# Designing a nanobody against a helix-and-strand patch of a 3-oxoacyl-ACP reductase

The surface in question is a mostly hydrophobic patch, built from helix, strand and loop residues, on 3-oxoacyl-[acyl-carrier-protein] reductase from Rotaria sordida. Enzymes of this family carry out a reduction step in fatty acid synthesis. The sequence used may be one domain of the protein.

Target sequence: MSRNALVTGAARGIGRAIALHLARDGLNVAVNDIKRSSSGLNKVHQEIEKMGRKSVAITADVSVDKEVETMMQNAAKELGSLDVVVANAGIAQVKPIVDITTEDWDKIFAVNTRGVFL

Starting nanobody: QVQLQESGGGLVQAGGSLRLSCAASGQTFSGLNNGWFRQAPGKEREFVALIIPAIRLTYYADSVQGRFTISRDNAETTVYLQMNSLKPEDTAVYYCAAARGLPSDDEAGYDYWGQGTQVTVSS

Predicted structure:
């Protein structure tokens, strides 16, 4: 069963490296960054799809709780589930979200530089 | 509280190799991610390498890419930095770091630090 991931801050640097690594490792990967970084984000999205994995590019500001919530829901909808979340935006701690969950959402788990888990 | 100890530093000729080791006092690195930083005299501490073992990811500063390798043993007791093709500009105090969450190229992303080991590369 393919696992599905979301990587925030994925347009460049370590976030890009993580997203591409997970895709090479067999995961489908939704990628996020801020709107300003959408060109780099789209390149990462295309690279993952060239590997034969599902991907979606989502612009969102991870410092805004509502945008994070919407992003999480859209990523899970587009991929079918969300098993791994890598919170790599390098900014404010992402707070735990009480999910309105399908079975797959119960497995959501977030990692960032200060650790927030879903 | 985790205490980290680096070893393996020393004096080496340019073009040579060194392997640094880092261990946590009284415990393993289970559940942790690791990084290496360095600080040359008069400079700010700078990122060298990081490892996220759960997803088998390593990531390097551009200045060391292809020359340095970070690894962690299977028992999760020791983190290594293999340094090949050393240059005089690699001279610095090298610090081991560990993070409870995602590591980064910013030192603020790490929760635990060693005291450092000196690496000196002579020309």
């Amino acid at each position: 069963m393919s696992r599905n991931a979301l990587v925030t801050g994925a347009a460049r640097g370590i976030g890009r490296a993580i997203a591409l690594h997970l895709a090479r490792d067999g995961l489908n990967v939704a990628v996020n960054d801020i709107k300003r970084s959408s060109s780099g984000l789209n390149k990462v999205h295309q690279e993952i799809e060239k590997m034969g994995r599902k991907s979606v590019a989502i612009t969102a500001d991870v410092s805004v709780d509502k945008e994070v919530e919407t992003m999480m829901q859209n990523a899970a909808k587009e991929l079918g589930s969300l098993d791994v979340v890598v919170a790599n935006a390098g900014i404010a701690q992402v707070k735990p979200i009480v999910d309105i969950t399908t079975e797959d959402w119960d497995k959501i788990f977030a990692v960032n530089t200060r650790g927030v888990f879903l | 509280q985790v205490q980290l100890q680096e070893s393996g530093g020393g004096l080496v000729q340019a073009g040579g190799s060194l392997r640094l080791s880092c261990a946590a006092s009284g415990q393993t690195f289970s559940g942790l991610n690791n990084g290496w930083f360095r600080q040359a005299p008069g400079k700010e501490r700078e990122f060298v390498a990081l490892i996220i073992p759960a997803i088998r990811l390593t990531y390097y500063a551009d200045s060391v890419q292809g020359r340095f390798t970070i690894s962690r043993d299977n028992a999760e007791t020791t983190v290594y930095l293999q340094m090949n093709s050393l240059k005089p500009e690699d001279t610095a105090v090298y610090y081991c770091a560990a993070a409870r969450g995602l590591p980064s190229d910013d030192e603020a992303g790490y929760d635990y630090w060693g005291q450092g080991t000196q690496v000196t590369v002579s020309s």

On the target, the helices supply Ile14, Ala17, Ile18, His21, Leu22 and Asp25. The strands add Val84 and Val86, and the loops add Ala87, Asn88 and Ala89. Most of these side chains are greasy. His21, Asp25 and Asn88 are the polar exceptions, and Asp25 carries a negative charge.

Structures and binding outcomes alike were computed here, not measured. The starting design had no reliable modelled placement on the target, so its contacts were unknown. Each design below was built on the incumbent, the best design up to that point.

## L57R and L102R

This design replaced two binder leucines with arginine, one in CDR2 and one in CDR3. Predicted binding was weaker, and the starting design remained the incumbent. Neither version could be placed with confidence, so no contacts explain the drop. Both changes swapped a greasy side chain for a charged one, which may suit a hydrophobic patch poorly, but the pair cannot be separated.

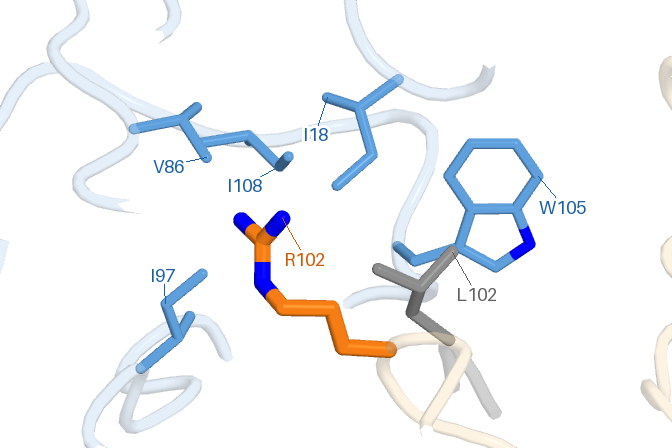
Close-up of L102R, with the old side chain gray, the new one orange, and the target's Ile18, Val86, Ile97, Trp105 and Ile108 blue. Throughout, dashed lines are the polar contacts of just the one model drawn; the description keeps to bonds found in a majority of the models.

## L57S

Here Leu57 in CDR2 became serine, with nothing else altered. Predicted affinity fell, and the incumbent stayed. The model again gave no trustworthy pose before or after. Because the change stood alone, the loss belongs to position 57. Serine is smaller and more polar than leucine, so a likely reason is lost hydrophobic bulk.

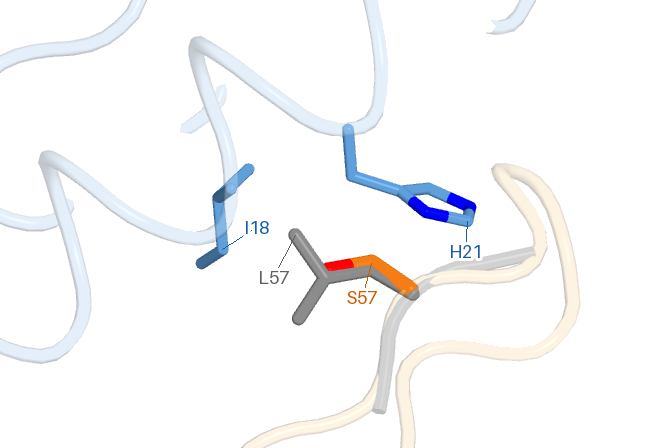
Close-up of L57S with the target's Ile18 and His21.

## R56P and D111Q

This design changed Arg56 in CDR2 to proline and Asp111 in CDR3 to glutamine. Predicted binding was about the same, and the incumbent was kept. Both changes removed a charge, yet no net effect appeared. Without a dependable pose, it is impossible to say whether either residue was near the target or whether two effects cancelled.

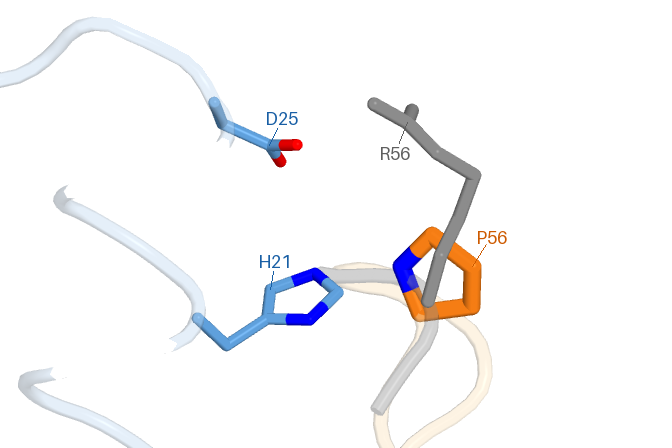
Close-up of R56P with the target's His21 and Asp25.

## L57D and P103N

Leu57 became aspartate, and Pro103 in CDR3 became asparagine. The pair was predicted to weaken binding, so the incumbent held. There were still no reliable contacts to compare. A negative charge at position 57 may be as unwelcome there as serine's polarity, though P103N could have contributed.

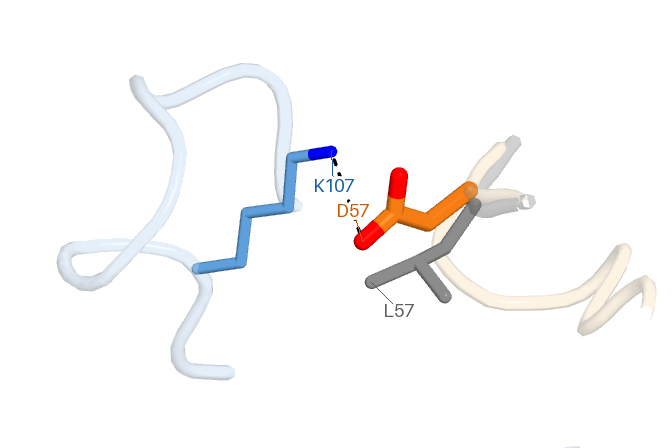
Close-up of L57D with the target's Lys107.

## Y59I and G101K

Tyr59 in CDR2 became isoleucine, and Gly101 in CDR3 became lysine. Predicted binding was stronger, and this design became the new incumbent. It was also the first with contacts that could be read: Ile59 packed against the target's Ile14, and Lys101 lay against Ala89. Both new side chains can offer hydrocarbon surface to these greasy residues, which may have helped. The two changes arrived together, so neither can claim the gain.

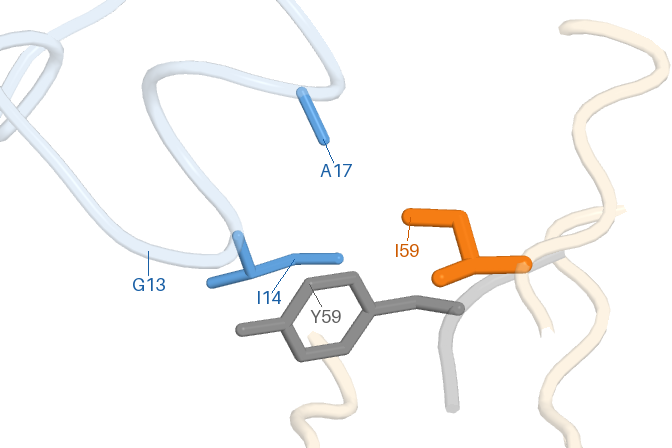
Close-up of Y59I with the target's Gly13, Ile14 and Ala17.

## L57I and I59L

Two CDR2 residues exchanged their side chain types: Leu57 became isoleucine and Ile59 became leucine. Predicted affinity dropped by a large margin, and the incumbent stayed. In the incumbent, Leu57 had packed on the target's Ile18 and His21, and Ile59 on Ile14. The new design lost its confident placement. Since both replacements were still hydrophobic, side chain shape probably mattered as well as greasiness, though the pair leaves open which change did the harm.

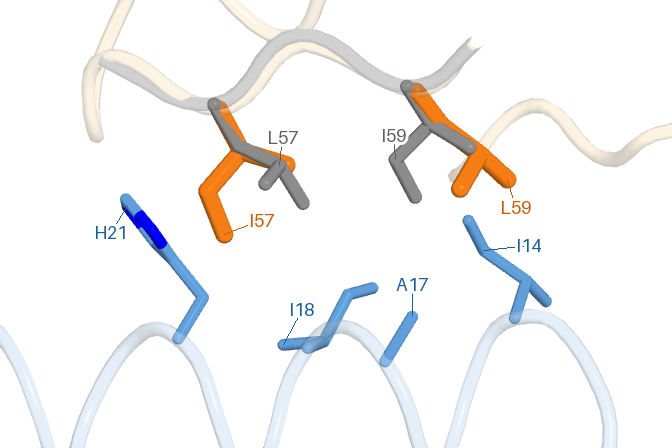
Close-up of L57I and I59L with the target's Ile14, Ala17, Ile18 and His21.

## L50V

Leu50 in CDR2 was shortened to valine. Predicted binding was weaker, and the incumbent was retained. Leu50 had packed on the target's Ile14; with valine, no clear pose emerged. Valine is hydrophobic too, but smaller, so the likely cost was reduced contact with Ile14.

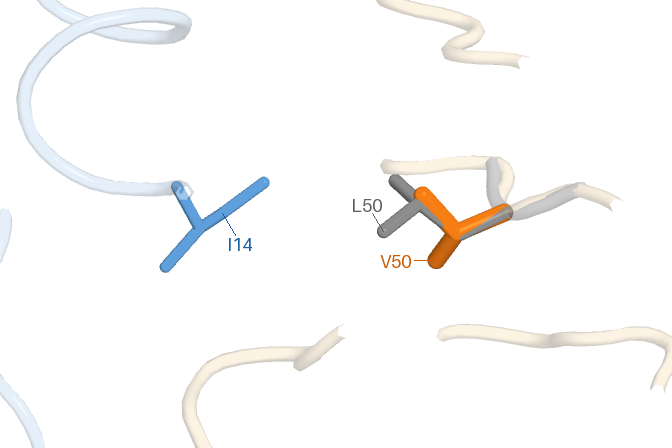
Close-up of L50V with the target's Ile14.

## I52M and R56H

Ile52 became methionine and Arg56 became histidine, both in CDR2. The design was predicted to weaken binding greatly, leaving the incumbent in place. Ile52 had packed on the target's Ile18, while Arg56 had formed a salt bridge with Asp25. Neither contact could be traced in the new model. Methionine's different shape and histidine's weaker positive charge are both plausible causes, and this design does not separate them.

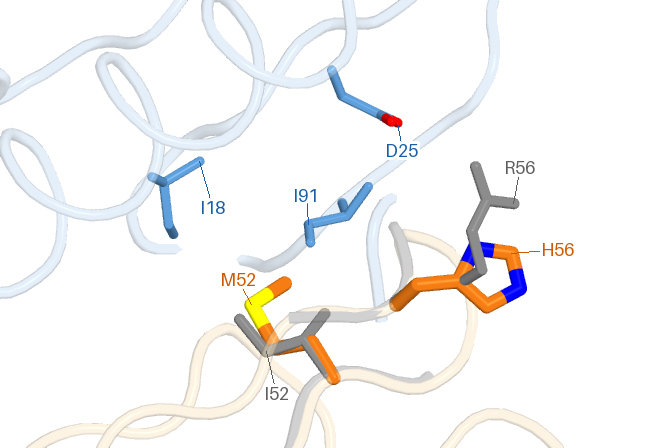
Close-up of R56H and I52M with the target's Ile18, Asp25 and Ile91.

## I55K and R100M

Ile55 in CDR2 became lysine, and Arg100 in CDR3 became methionine. Predicted affinity decreased sharply, and the incumbent stood. Ile55 had been well embedded, packing on the target's Ile18, His21, Leu22 and Ile91 while its backbone hydrogen-bonded to His21. Arg100 had only grazed Ala89 and Phe117. No confident pose survived the changes. Placing a charge among so many greasy neighbours is the likelier problem, but R100M was not tested separately.

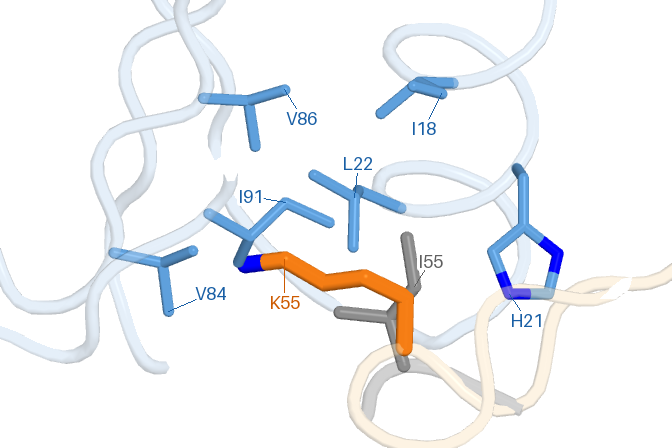
Close-up of I55K with the target's Ile18, His21, Leu22, Val84, Val86 and Ile91.

## I59S and S104N

Ile59 became serine, and Ser104 in CDR3 became asparagine. Predicted binding was far weaker, and the incumbent was unchanged. Ile59 had packed on the target's Ile14, whereas Ser104 had touched that residue only lightly. The new design had no dependable placement. Serine offers little hydrophobic surface to Ile14, a reasonable partial explanation that S104N leaves unproven.

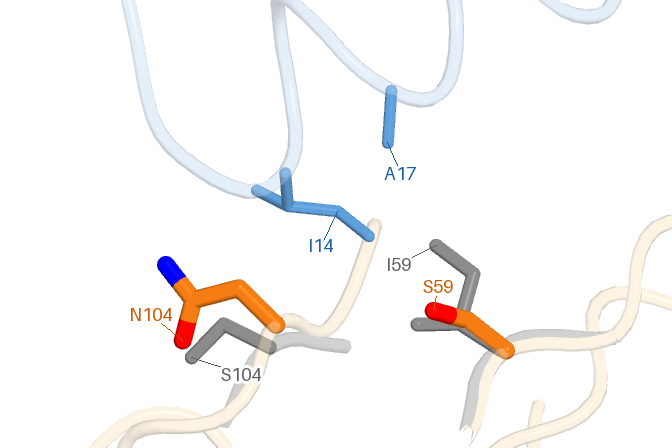
Close-up of S104N and I59S with the target's Ile14 and Ala17.

## I52V

Ile52 was trimmed to valine, on its own. Predicted affinity fell a long way, and the incumbent remained. The isoleucine had packed on the target's Ile18, and the valine version could not be confidently placed. The loss is surprisingly large for such a small cut. It suggests that the full size of isoleucine was needed against Ile18.

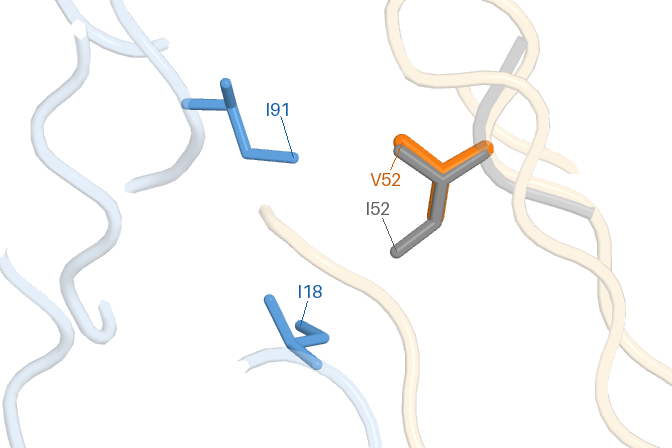
Close-up of I52V with the target's Ile18 and Ile91.

## L57Q and K101M

Leu57 became glutamine, and Lys101 became methionine. This combination was predicted to weaken binding severely, so the incumbent was carried forward. Leu57 had packed on the target's Ile18 and His21, and Lys101 on Ala89; neither contact could be seen afterwards. Glutamine's polarity is a poor match for Ile18, in keeping with the earlier loss from L57S. How much K101M added is unknown.

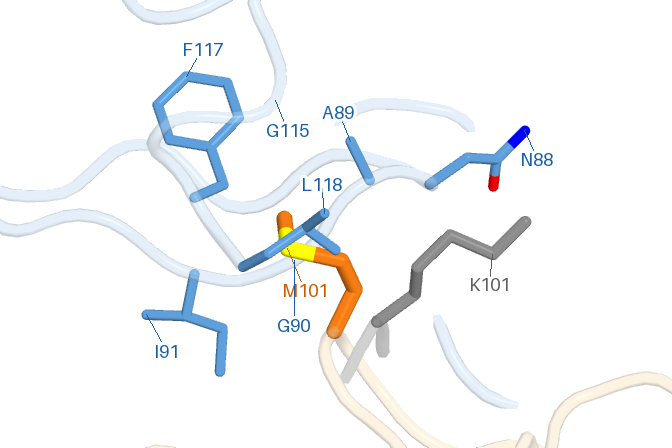
Close-up of K101M with the target's Asn88, Ala89, Gly90, Ile91, Gly115, Phe117 and Leu118.

## L57F

Leu57 became phenylalanine, with no other change. Predicted binding was stronger, and this design became the incumbent. The leucine had packed on the target's Ile18 and His21. The phenylalanine kept both and reached Ile14 and Ala17 as well. The modelled pose shifted, and Leu102 gave up its packing on Ile91. A larger, aromatic side chain probably covered more of the greasy helix surface, outweighing that loss.

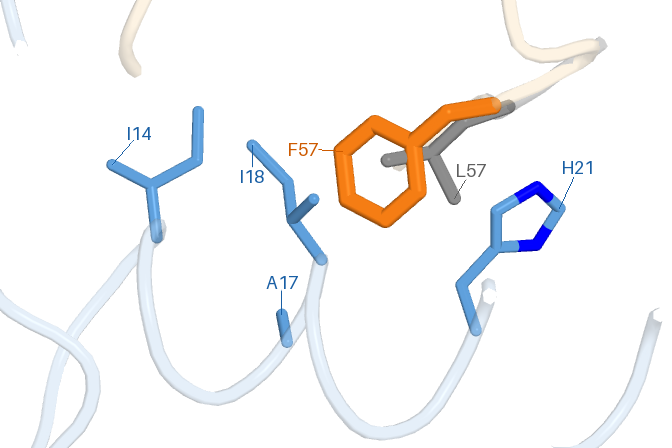
Close-up of L57F with the target's Ile14, Ala17, Ile18 and His21.

## F57L and S104G

Phe57 went back to leucine, and Ser104 became glycine. Predicted affinity was much lower, and the incumbent kept its place. Phe57 had covered the target's Ile14, Ala17, Ile18 and His21, while Ser104 had made only slight contact with Ile14. The variant lacked a reliable pose. Losing the larger aromatic side chain fits the result, although S104G may have added to it.

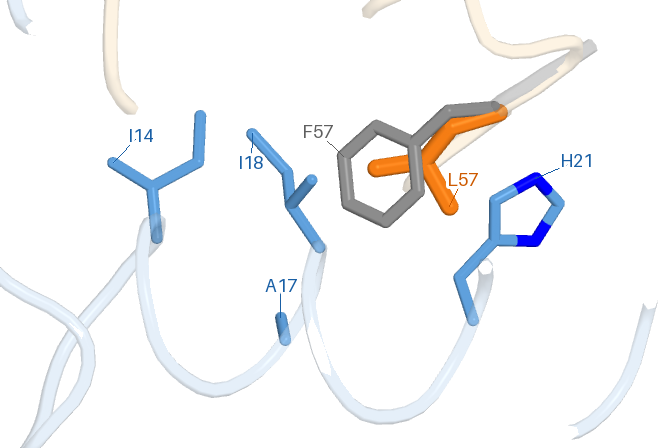
Close-up of F57L with the target's Ile14, Ala17, Ile18 and His21.

## I59Y and R100H

Ile59 became tyrosine, restoring the starting residue at that position, and Arg100 became histidine. Predicted binding was far stronger, and the design became the incumbent. Ile59 had held no steady contact in the shifted pose, but Tyr59 packed on the target's Ile14 and Ala17. Neither Arg100 nor His100 kept a steady contact. The tyrosine's broad aromatic ring is thus the more visible explanation, but R100H was never tested alone.

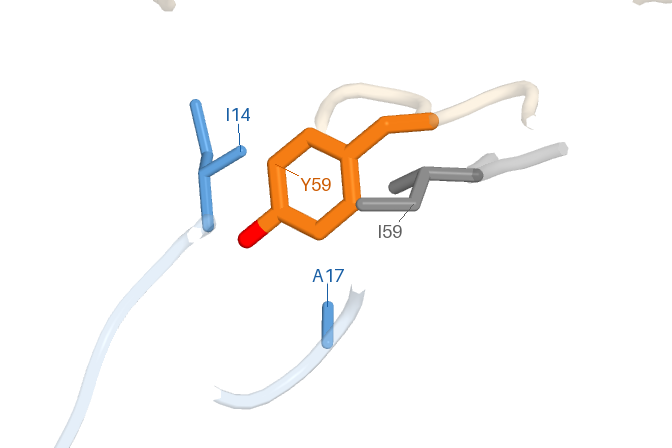
Close-up of I59Y with the target's Ile14 and Ala17.

## R56N

Arg56 became asparagine, as a single change. Predicted binding was essentially unchanged, and the incumbent was retained. Arg56 had formed a salt bridge with the target's Asp25, and its backbone had hydrogen-bonded to His21. Asparagine, being uncharged, lost the salt bridge, but the backbone bond remained. The charge pairing therefore seems to have contributed little to the prediction.

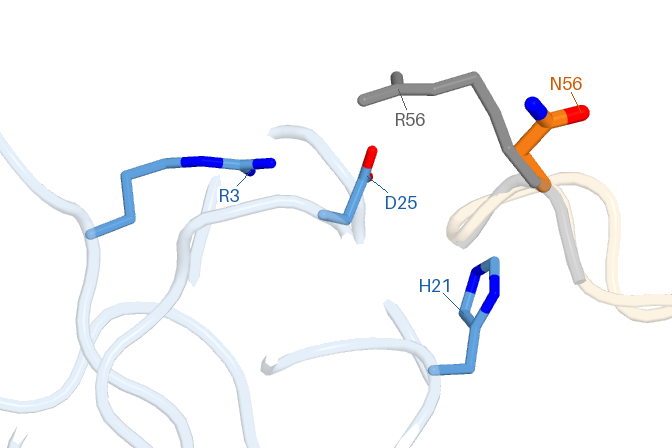
Close-up of R56N with the target's Arg3, His21 and Asp25.

## F57L and K101G

Phe57 became leucine, and Lys101 became glycine. Predicted affinity fell steeply, and the incumbent stayed. Leu57 still packed on the target's Ile18 and His21 but lost Ala17. Gly101 gave up the packing on Ala89, keeping only faint contact with Asn112 and Gly115. The pose shifted, and Leu50 gained packing on Ile14 without rescuing the design. Both changes removed side chain bulk, a likely cause that they share.

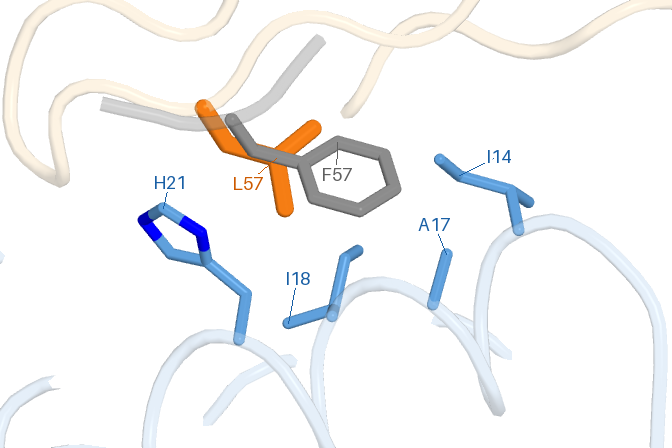
Close-up of F57L with the target's Ile14, Ala17, Ile18 and His21.

## L50P and L102K

Leu50 became proline, and Leu102 became lysine. The design was predicted to bind far more weakly, and the incumbent was not replaced. Leu50 had only brushed the target's Ile14, and Pro50 packed on it. Leu102 had packed on Ile18, Val86 and Ala87, whereas Lys102 made only light contact with Ala87, Asn88, Ala89 and Gly90. The pose moved: Pro103 gained packing on Val86, and Arg56 lost its backbone hydrogen bond to His21. Lysine's charge is a poor fit for Ile18 and Val86, though L50P may share the blame.

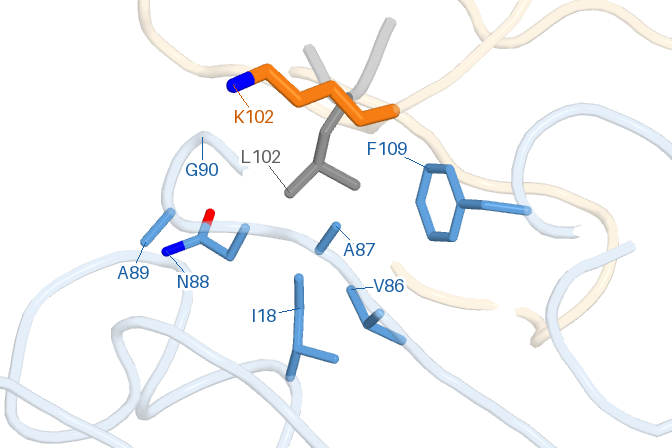
Close-up of L102K with the target's Ile18, Val86, Ala87, Asn88, Ala89, Gly90 and Phe109.

## The best design

The last incumbent, from I59Y and R100H, was the best overall. It differed from the starting nanobody by L57F, R100H and G101K, and its predicted binding was far stronger. Its modelled interface was only moderately confident.

Final nanobody: QVQLQESGGGLVQAGGSLRLSCAASGQTFSGLNNGWFRQAPGKEREFVALIIPAIRFTYYADSVQGRFTISRDNAETTVYLQMNSLKPEDTAVYYCAAAHKLPSDDEAGYDYWGQGTQVTVSS

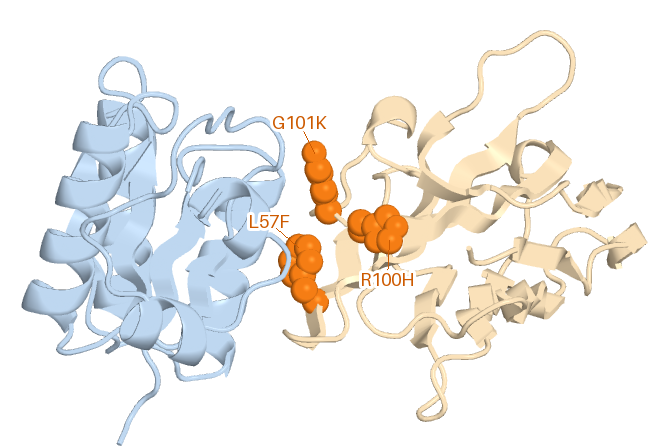
The whole final complex, with the target pale blue, the binder pale orange, and the side chains that differ from the start shown as orange spheres.

## What this target wants from a binder

The predictions favor a greasy, well-filled CDR2 against the target's helices, supported by CDR3 contacts with the strand and loop residues.

Position 57 offers the clearest lesson. Phenylalanine improved on leucine as a single change, and serine alone was worse than leucine. Designs with arginine, aspartate or glutamine there also lost, though each carried a second change. An aromatic side chain is favored, covering Ala17, Ile18 and His21.

Position 59 appears to suit tyrosine, packed on Ile14 and Ala17, once Phe57 is present. That gain came with R100H, and the earlier benefit of Y59I came with G101K, so the preference may depend on context.

Positions 50 and 52 favor leucine and isoleucine. Shortening either to valine cost predicted affinity without any other change. Isoleucine at 55 also looks valuable, packing on Leu22 with a backbone hydrogen bond to His21, but its only replacement was tested alongside R100M.

At position 56, a positive charge can pair with Asp25, yet asparagine did about as well. The backbone hydrogen bond to His21 may matter more than the side chain.

In CDR3, leucine at 102 suits Ile18, Val86 and Ala87; both designs with a positive charge there lost, each with a partner change. Lysine at 101 packs on Ala89, and designs replacing it with methionine or glycine fared much worse, again never in isolation. His100 made no steady contact, so its role is unresolved.

The main things to avoid are polar or charged side chains facing the Ile14 and Ile18 surface, and trimming hydrophobic residues that already fill it.